# Fitting a nanobody to a carrier domain

A proline, the one amino acid whose side chain closes back onto its own backbone nitrogen, sits beside a methionine in a helical stretch of this target, a carrier domain-containing protein from the Microgenomates group.

Target sequence: MDKKSQIIKRLAEHIGVEPEDIDEDDAFLTDLHMNPMEMSDFVHSLTSLDLDVSHLNLAEIETIADLLEALGAVELS

The starting binder was a 115-residue nanobody: QVQLVESGGGLVQAGGSLRLSCAASGFTSPPDEMYWYRQAPGKEREWVAAILVRFNFIEYADSVKGRFTISRDNAKNTVYLQMNSLKPEDTAVYYCYVYNGNKYWGQGTQVTVSA

A model of the two together, with the target as the first chain:
Amino acid sequence: MDKKSQIIKRLAEHIGVEPEDIDEDDAFLTDLHMNPMEMSDFVHSLTSLDLDVSHLNLAEIETIADLLEALGAVELS
Amino acid sequence: QVQLVESGGGLVQAGGSLRLSCAASGFTSPPDEMYWYRQAPGKEREWVAAILVRFNFIEYADSVKGRFTISRDNAKNTVYLQMNSLKPEDTAVYYCYVYNGNKYWGQGTQVTVSA
């Protein structure tokens, strides 16, 4: 399972939905209804996937796609 | 040994302002994720505002945007909530919440907004 799929699976588990119900263009706050504490909990959990979250700028991260790009977890090639 | 002490609550008329403080002490390192929550009678506790310094992130619940401002005094390990244009529906016990690897809640301070 690639990193993008692992991140999406982790998010789905965190908010209680199926991974296929998640759209990368969904906004964490407005579409997924995650408050900042829930976002922080989710982001910190990603360290178990060997992802470096210490330099994330959450002010620039609105959507799941924004997070995937910031973590380098996009399938661009 | 860790303590979160909220203060600044009280009774105010609609349209008025209050400034809440949450003084954090007993931490071995300064906390960088600080939040305000509130709980109105008969309702569940709800998030109000967050300041996450490490993540360069400040955000508010839609119901308070433009009226409330969260800020932090790093030298005093104190987070503030400036509440302007208060409405009766803002009446609640306001709680400070801090995360620094462990989760800590304050005792709460009552805010009452009369019509």

Every structure and outcome here came from a computer's prediction, not from a measurement. Residues are numbered sequentially along each chain, not by an antibody scheme. At each step, a script mutated the baseline, meaning the best design so far. The starting nanobody had no reliable placement on the target.

Step 1. Y35H+A50E+E59I+Y97A, spread over all three of the nanobody's binding loops (CDRs), was likely detrimental to predicted binding relative to the baseline. It removed two tyrosines and relocated a negative charge within CDR2. Neither design had a dependable pose, so contacts could not explain the loss.

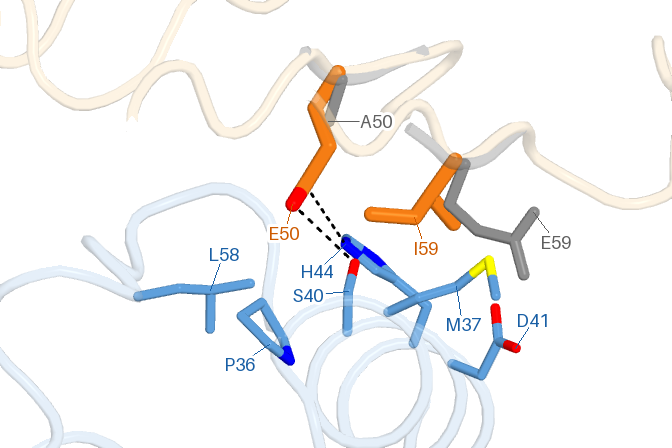
E59I and A50E near target P36, M37 and D41, with the old binder laid onto the new pose, old side chains in gray, new ones in orange and target residues in blue. In every panel, a dashed line is a polar contact in that particular model; the text counts only contacts that most of the models share.

Step 2. Carrying L52Q+Y97H, the binder was predicted to attach less firmly. One position each in CDR2 and CDR3 became more polar, and the docking remained uncertain.

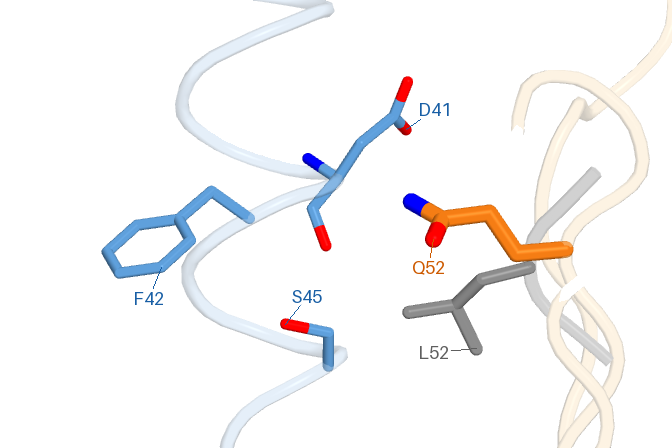
L52Q near target D41, F42 and S45, with the old binder laid onto the new pose.

Step 3. The R54F variant was expected to bind about on par with the baseline. Trading a positive charge in CDR2 for an aromatic ring did not settle the pose, and the mutation was not kept.

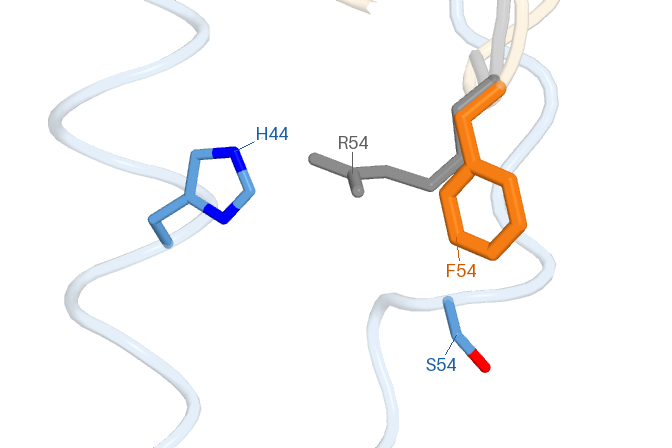
The binder's R54F beside target H44 and S54.

Step 4. In simulations of the complex, the Y99D variant was predicted to bind about as favorably as the baseline. An acid in place of this CDR3 tyrosine produced no trustworthy interface, so the starting design stayed.

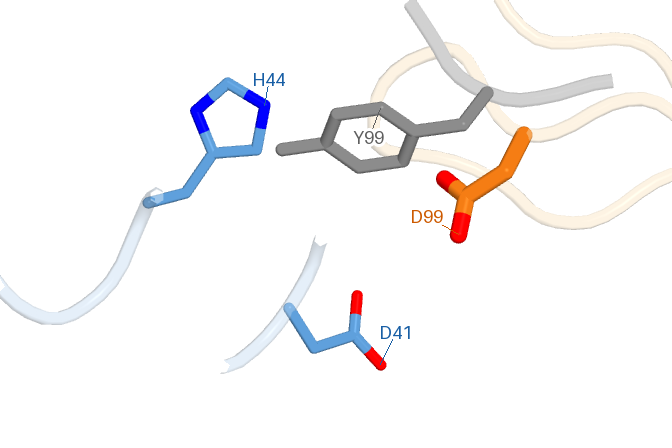
Y99D with target D41 and H44.

Step 5. F55V was predicted to be harmful to binding. It shrank a CDR2 aromatic ring to a small branched side chain, though without a clear pose, no particular lost contact could be blamed.

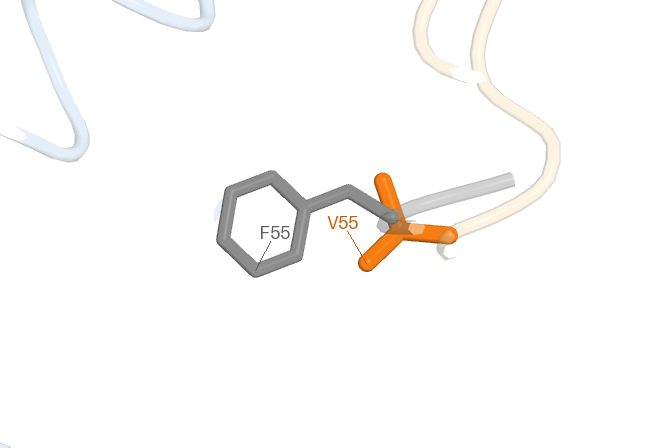
F55V, with the old binder laid onto the new pose and no target residue close enough to draw.

Step 6. With N56G, the nanobody was predicted to hold the target less firmly. Glycine may have made CDR2 more flexible, but there were no reliable contacts to check that against.

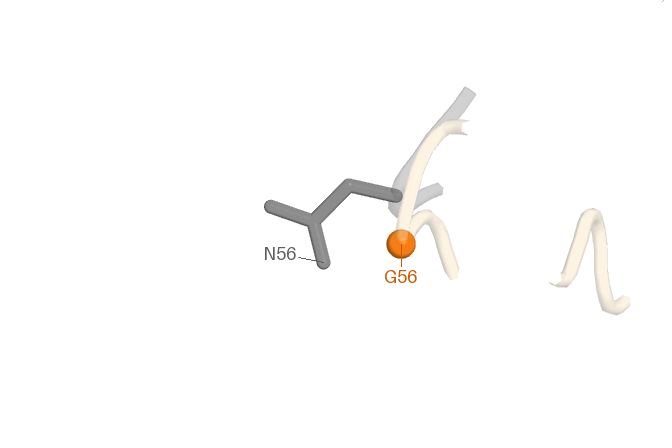
N56G, with the old binder overlaid on the new pose and no target residue in range.

Step 7. The F55K+Y97F variant was expected to bind more weakly than the baseline. It put a charge into CDR2 and took a hydroxyl off CDR3. The placement was still unresolved, and the starting sequence remained the baseline.

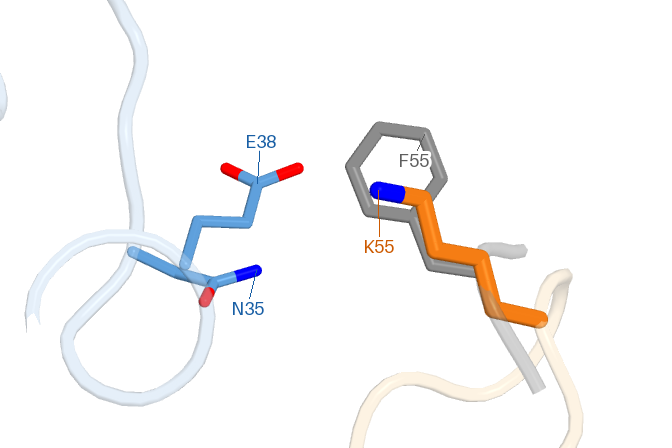
F55K near target N35 and E38, with the old binder laid onto the new pose.

Step 8. In simulations, the R54S+F57W variant was predicted to bind more favorably, and it became the baseline. A defined pose appeared, with W57 in CDR2 resting against target P36, M39, L58 and A59, while the binder's S54 only grazed target L56. Tryptophan's broad ring plausibly suited that nonpolar patch, although losing the arginine may also have helped.

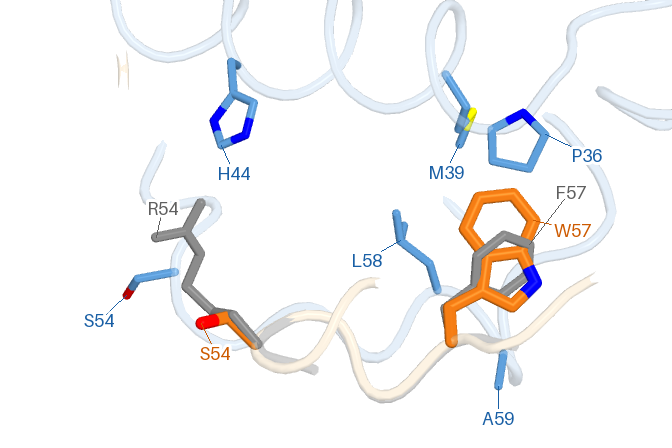
F57W and R54S among target P36, M39, H44, L58 and A59.

Step 9. E59V was expected to be beneficial for binding, and was kept. The CDR2 glutamate had lain against target L29 and P36. Valine retained only P36, and the binder's F55 lost its contact with target L56. The gain may therefore have come from removing a charge from nonpolar surroundings.

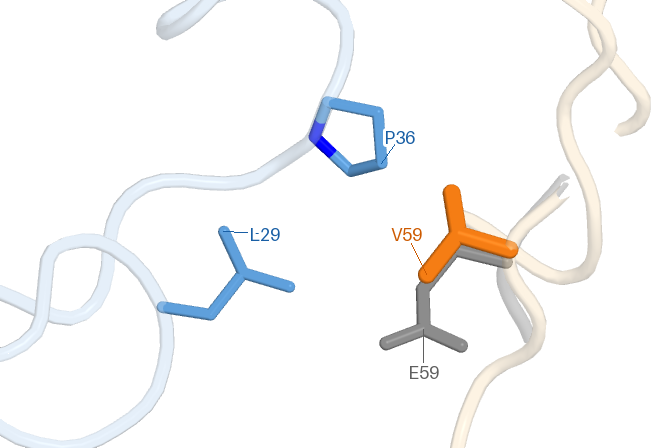
E59V beside target L29 and P36.

Step 10. Carrying Y97M, the binder was predicted to attach more firmly, and the mutation was carried forward. The CDR3 tyrosine had pressed on target M37, which the methionine merely brushed. Elsewhere, binder F55 reached target S40, and binder Y99 met target M37 and hydrogen-bonded to D41. A slimmer, more flexible side chain perhaps let these residues settle closer.

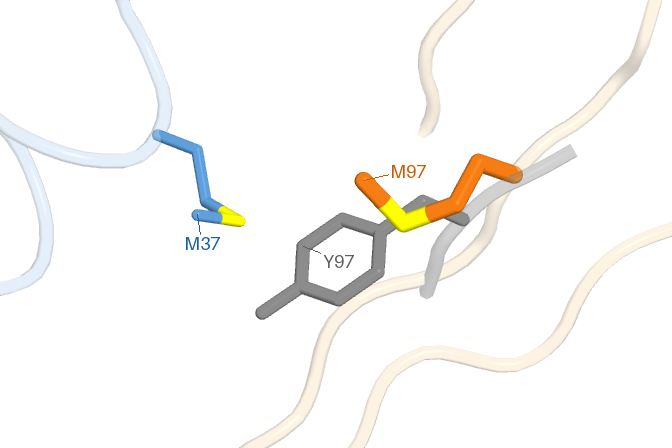
Y97M next to target M37.

Step 11. The E33R+Y35R+F55Y+W57L variant was expected to bind far more weakly, and it lost the defined pose. In CDR1, E33 had hydrogen-bonded to target S40, and Y35 had covered target P36 and M37. In CDR2, F55 had lain against target S40, V43, H44 and L58, with W57 on its nonpolar patch. Two new positive charges, an added hydroxyl or the smaller leucine could each have upset that fit.

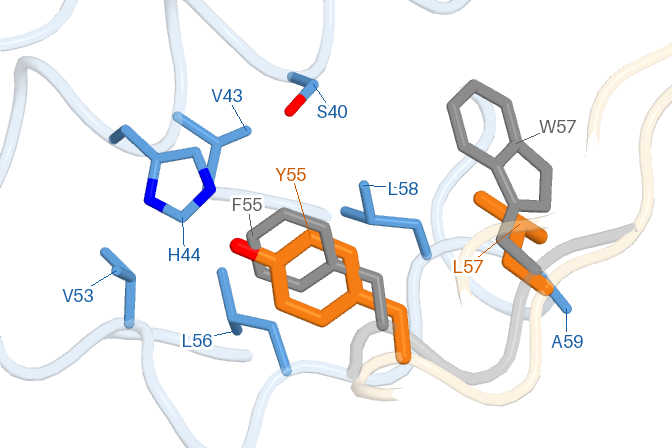
F55Y and W57L near target V43, H44, L58 and A59, with the variant laid onto the earlier pose.

Step 12. In the modelled complex, Y35V+L52I+V53I+N56F was predicted to bind more favorably, and all four mutations joined the baseline. V35 in CDR1 kept target M37 but gave up P36. In CDR2, I52 skimmed target S40, I53 made no lasting contact, and F56 leaned on target N57 without the asparagine's hydrogen bond. Framework W47 and CDR1's E33 gained contact with target M37, while binder Y99 let go of both M37 and D41. Better packing may have outweighed the lost hydrogen bonds and E33's new closeness to the target's like-charged D41, but no single mutation could be credited.

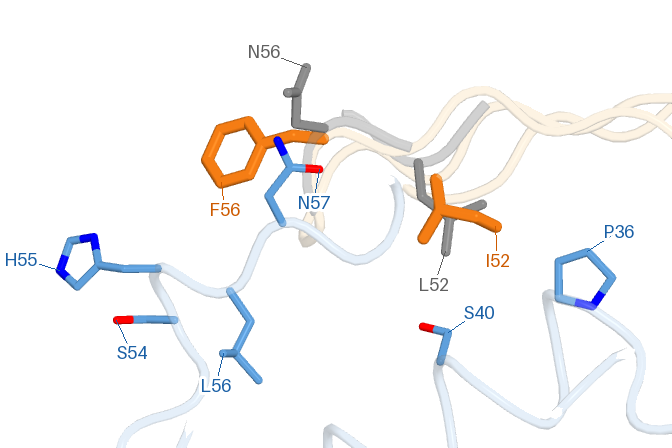
N56F and L52I with target P36, S40, L56 and N57.

Step 13. D32N+V35I+W57H+V59W was expected to be very detrimental to binding, and no reliable pose survived. In CDR1, D32 had just reached target H44, and V35 had touched target M37. In CDR2, a smaller, more polar histidine replaced W57, while a bulky tryptophan replaced the valine against target P36. Disturbed packing around that proline was one possible cause.

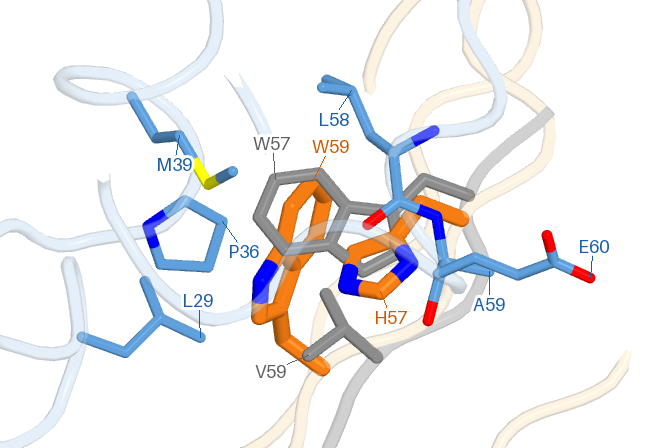
W57H and V59W with target L29, P36, M39 and L58.

Step 14. With W57S alone, the binder was predicted to attach far less firmly. Tryptophan had spanned target L29, P36, M39, L58 and A59, whereas serine reached only L58. A new contact between binder I52 and target P36 did not compensate. This isolated the value of W57, most likely as a large cover for a hydrophobic surface.

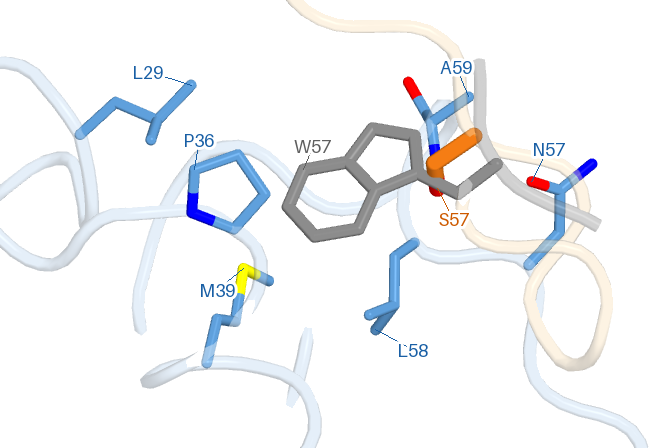
W57S facing target L29, P36, M39, L58 and A59.

Step 15. The A50V+F55L+F56L+V59Y variant was expected to show much weaker binding, and it could not be placed with confidence. CDR2 lost the ring lying by target V43 and H44 and the ring on target N57, while two small side chains near target P36 grew. Either lost aromatic surface or crowding could have been responsible.

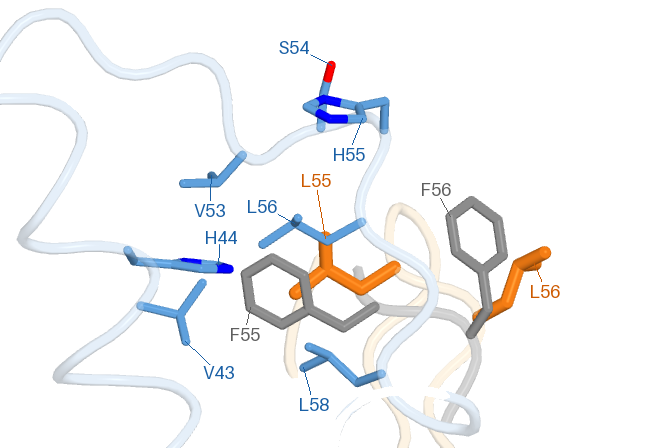
F55L and F56L with target V43, H44, V53 and L58.

Step 16. In simulations, T28P+E33N+F56N+N100D was predicted to bind far less favorably than the baseline. Binder positions 28 (CDR1) and 100 (CDR3) had no stable target contact before or after. N33 kept target M37 and shed the like-charge pairing with D41, but N56 only grazed target N57 and A59. Binder W47 left target M37 as I52 and Y99 moved onto it. These mixed shifts did not clearly explain so large a drop.

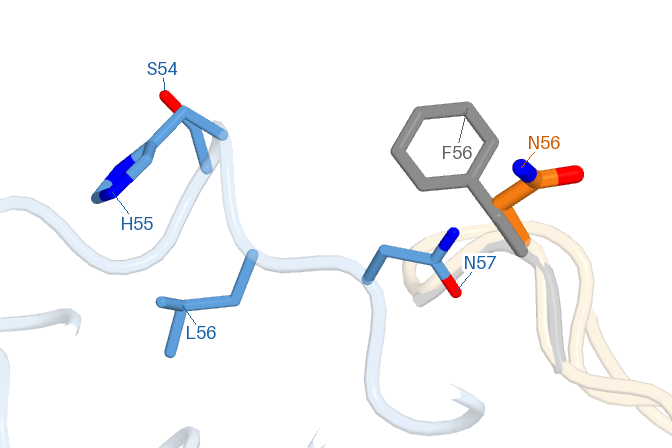
F56N beside target S54, H55, L56 and N57.

Step 17. F55P was expected to be highly detrimental to binding. Phenylalanine had nestled against target S40, V43, H44, V53 and L58, and its backbone had hydrogen-bonded to that of L58. Proline kept only some packing on L58, and neighboring F56 lost target N57. Proline lacks both an aromatic ring and a backbone NH, and it restricts loop shape, so side chain and backbone probably both mattered.

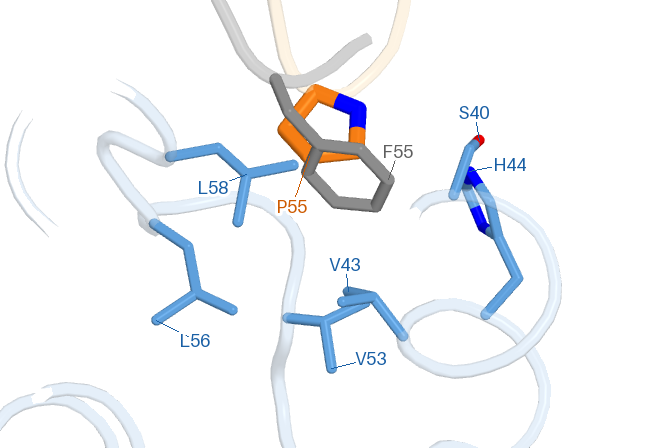
F55P among target S40, V43, H44, V53 and L58.

Step 18. Carrying V35R+I52P+F55T+F56G, the binder was predicted to attach much less firmly, with no dependable pose. Arginine brought a charge to the position that had met target M37. CDR2 lost both phenylalanines and gained a proline where I52 had skimmed target S40. Any of these could have contributed.

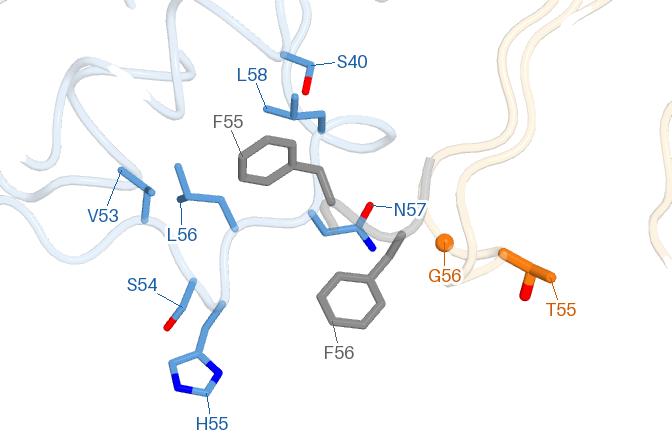
F55T and F56G near target S40, V53, N57 and L58, with the variant laid onto the earlier pose.

The best design was the one from step 12, which carried Y35V+L52I+V53I+R54S+N56F+F57W+E59V+Y97M. It was predicted to bind far better than the start, through a confidently modelled interface.

Final sequence: QVQLVESGGGLVQAGGSLRLSCAASGFTSPPDEMVWYRQAPGKEREWVAAIIISFFWIVYADSVKGRFTISRDNAKNTVYLQMNSLKPEDTAVYYCMVYNGNKYWGQGTQVTVSA

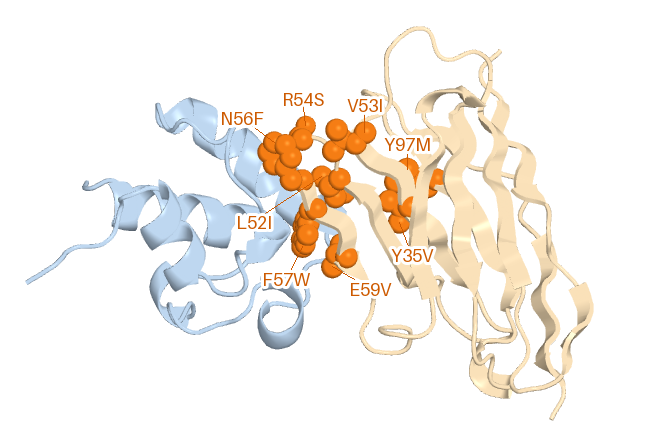
The whole final complex, with the target in pale blue, the binder in pale orange and side chains that differ from the start as orange spheres.

Against this target, the predictions favored three consecutive aromatic residues in CDR2. The evidence was strongest for W57, covering target L29, P36, M39, L58 and A59, and for F55, lying against target S40, V43, H44 and V53 while pairing its backbone with L58. F56, on target N57, was only ever tested alongside other mutations.

Around that core, the predictions favored mostly nonpolar packing: a small, uncharged V59 on target P36, V35 on target M37, and framework W47 across target N35, P36 and M37. Methionine was preferred to tyrosine at binder position 97, and E33 was tolerated on target M37 despite nearby D41. The clearest things to avoid were a small polar residue at binder position 57 and a proline at 55. Arginine at 35 and large rings at 59 also appeared only in much poorer designs, though their individual effects were never isolated.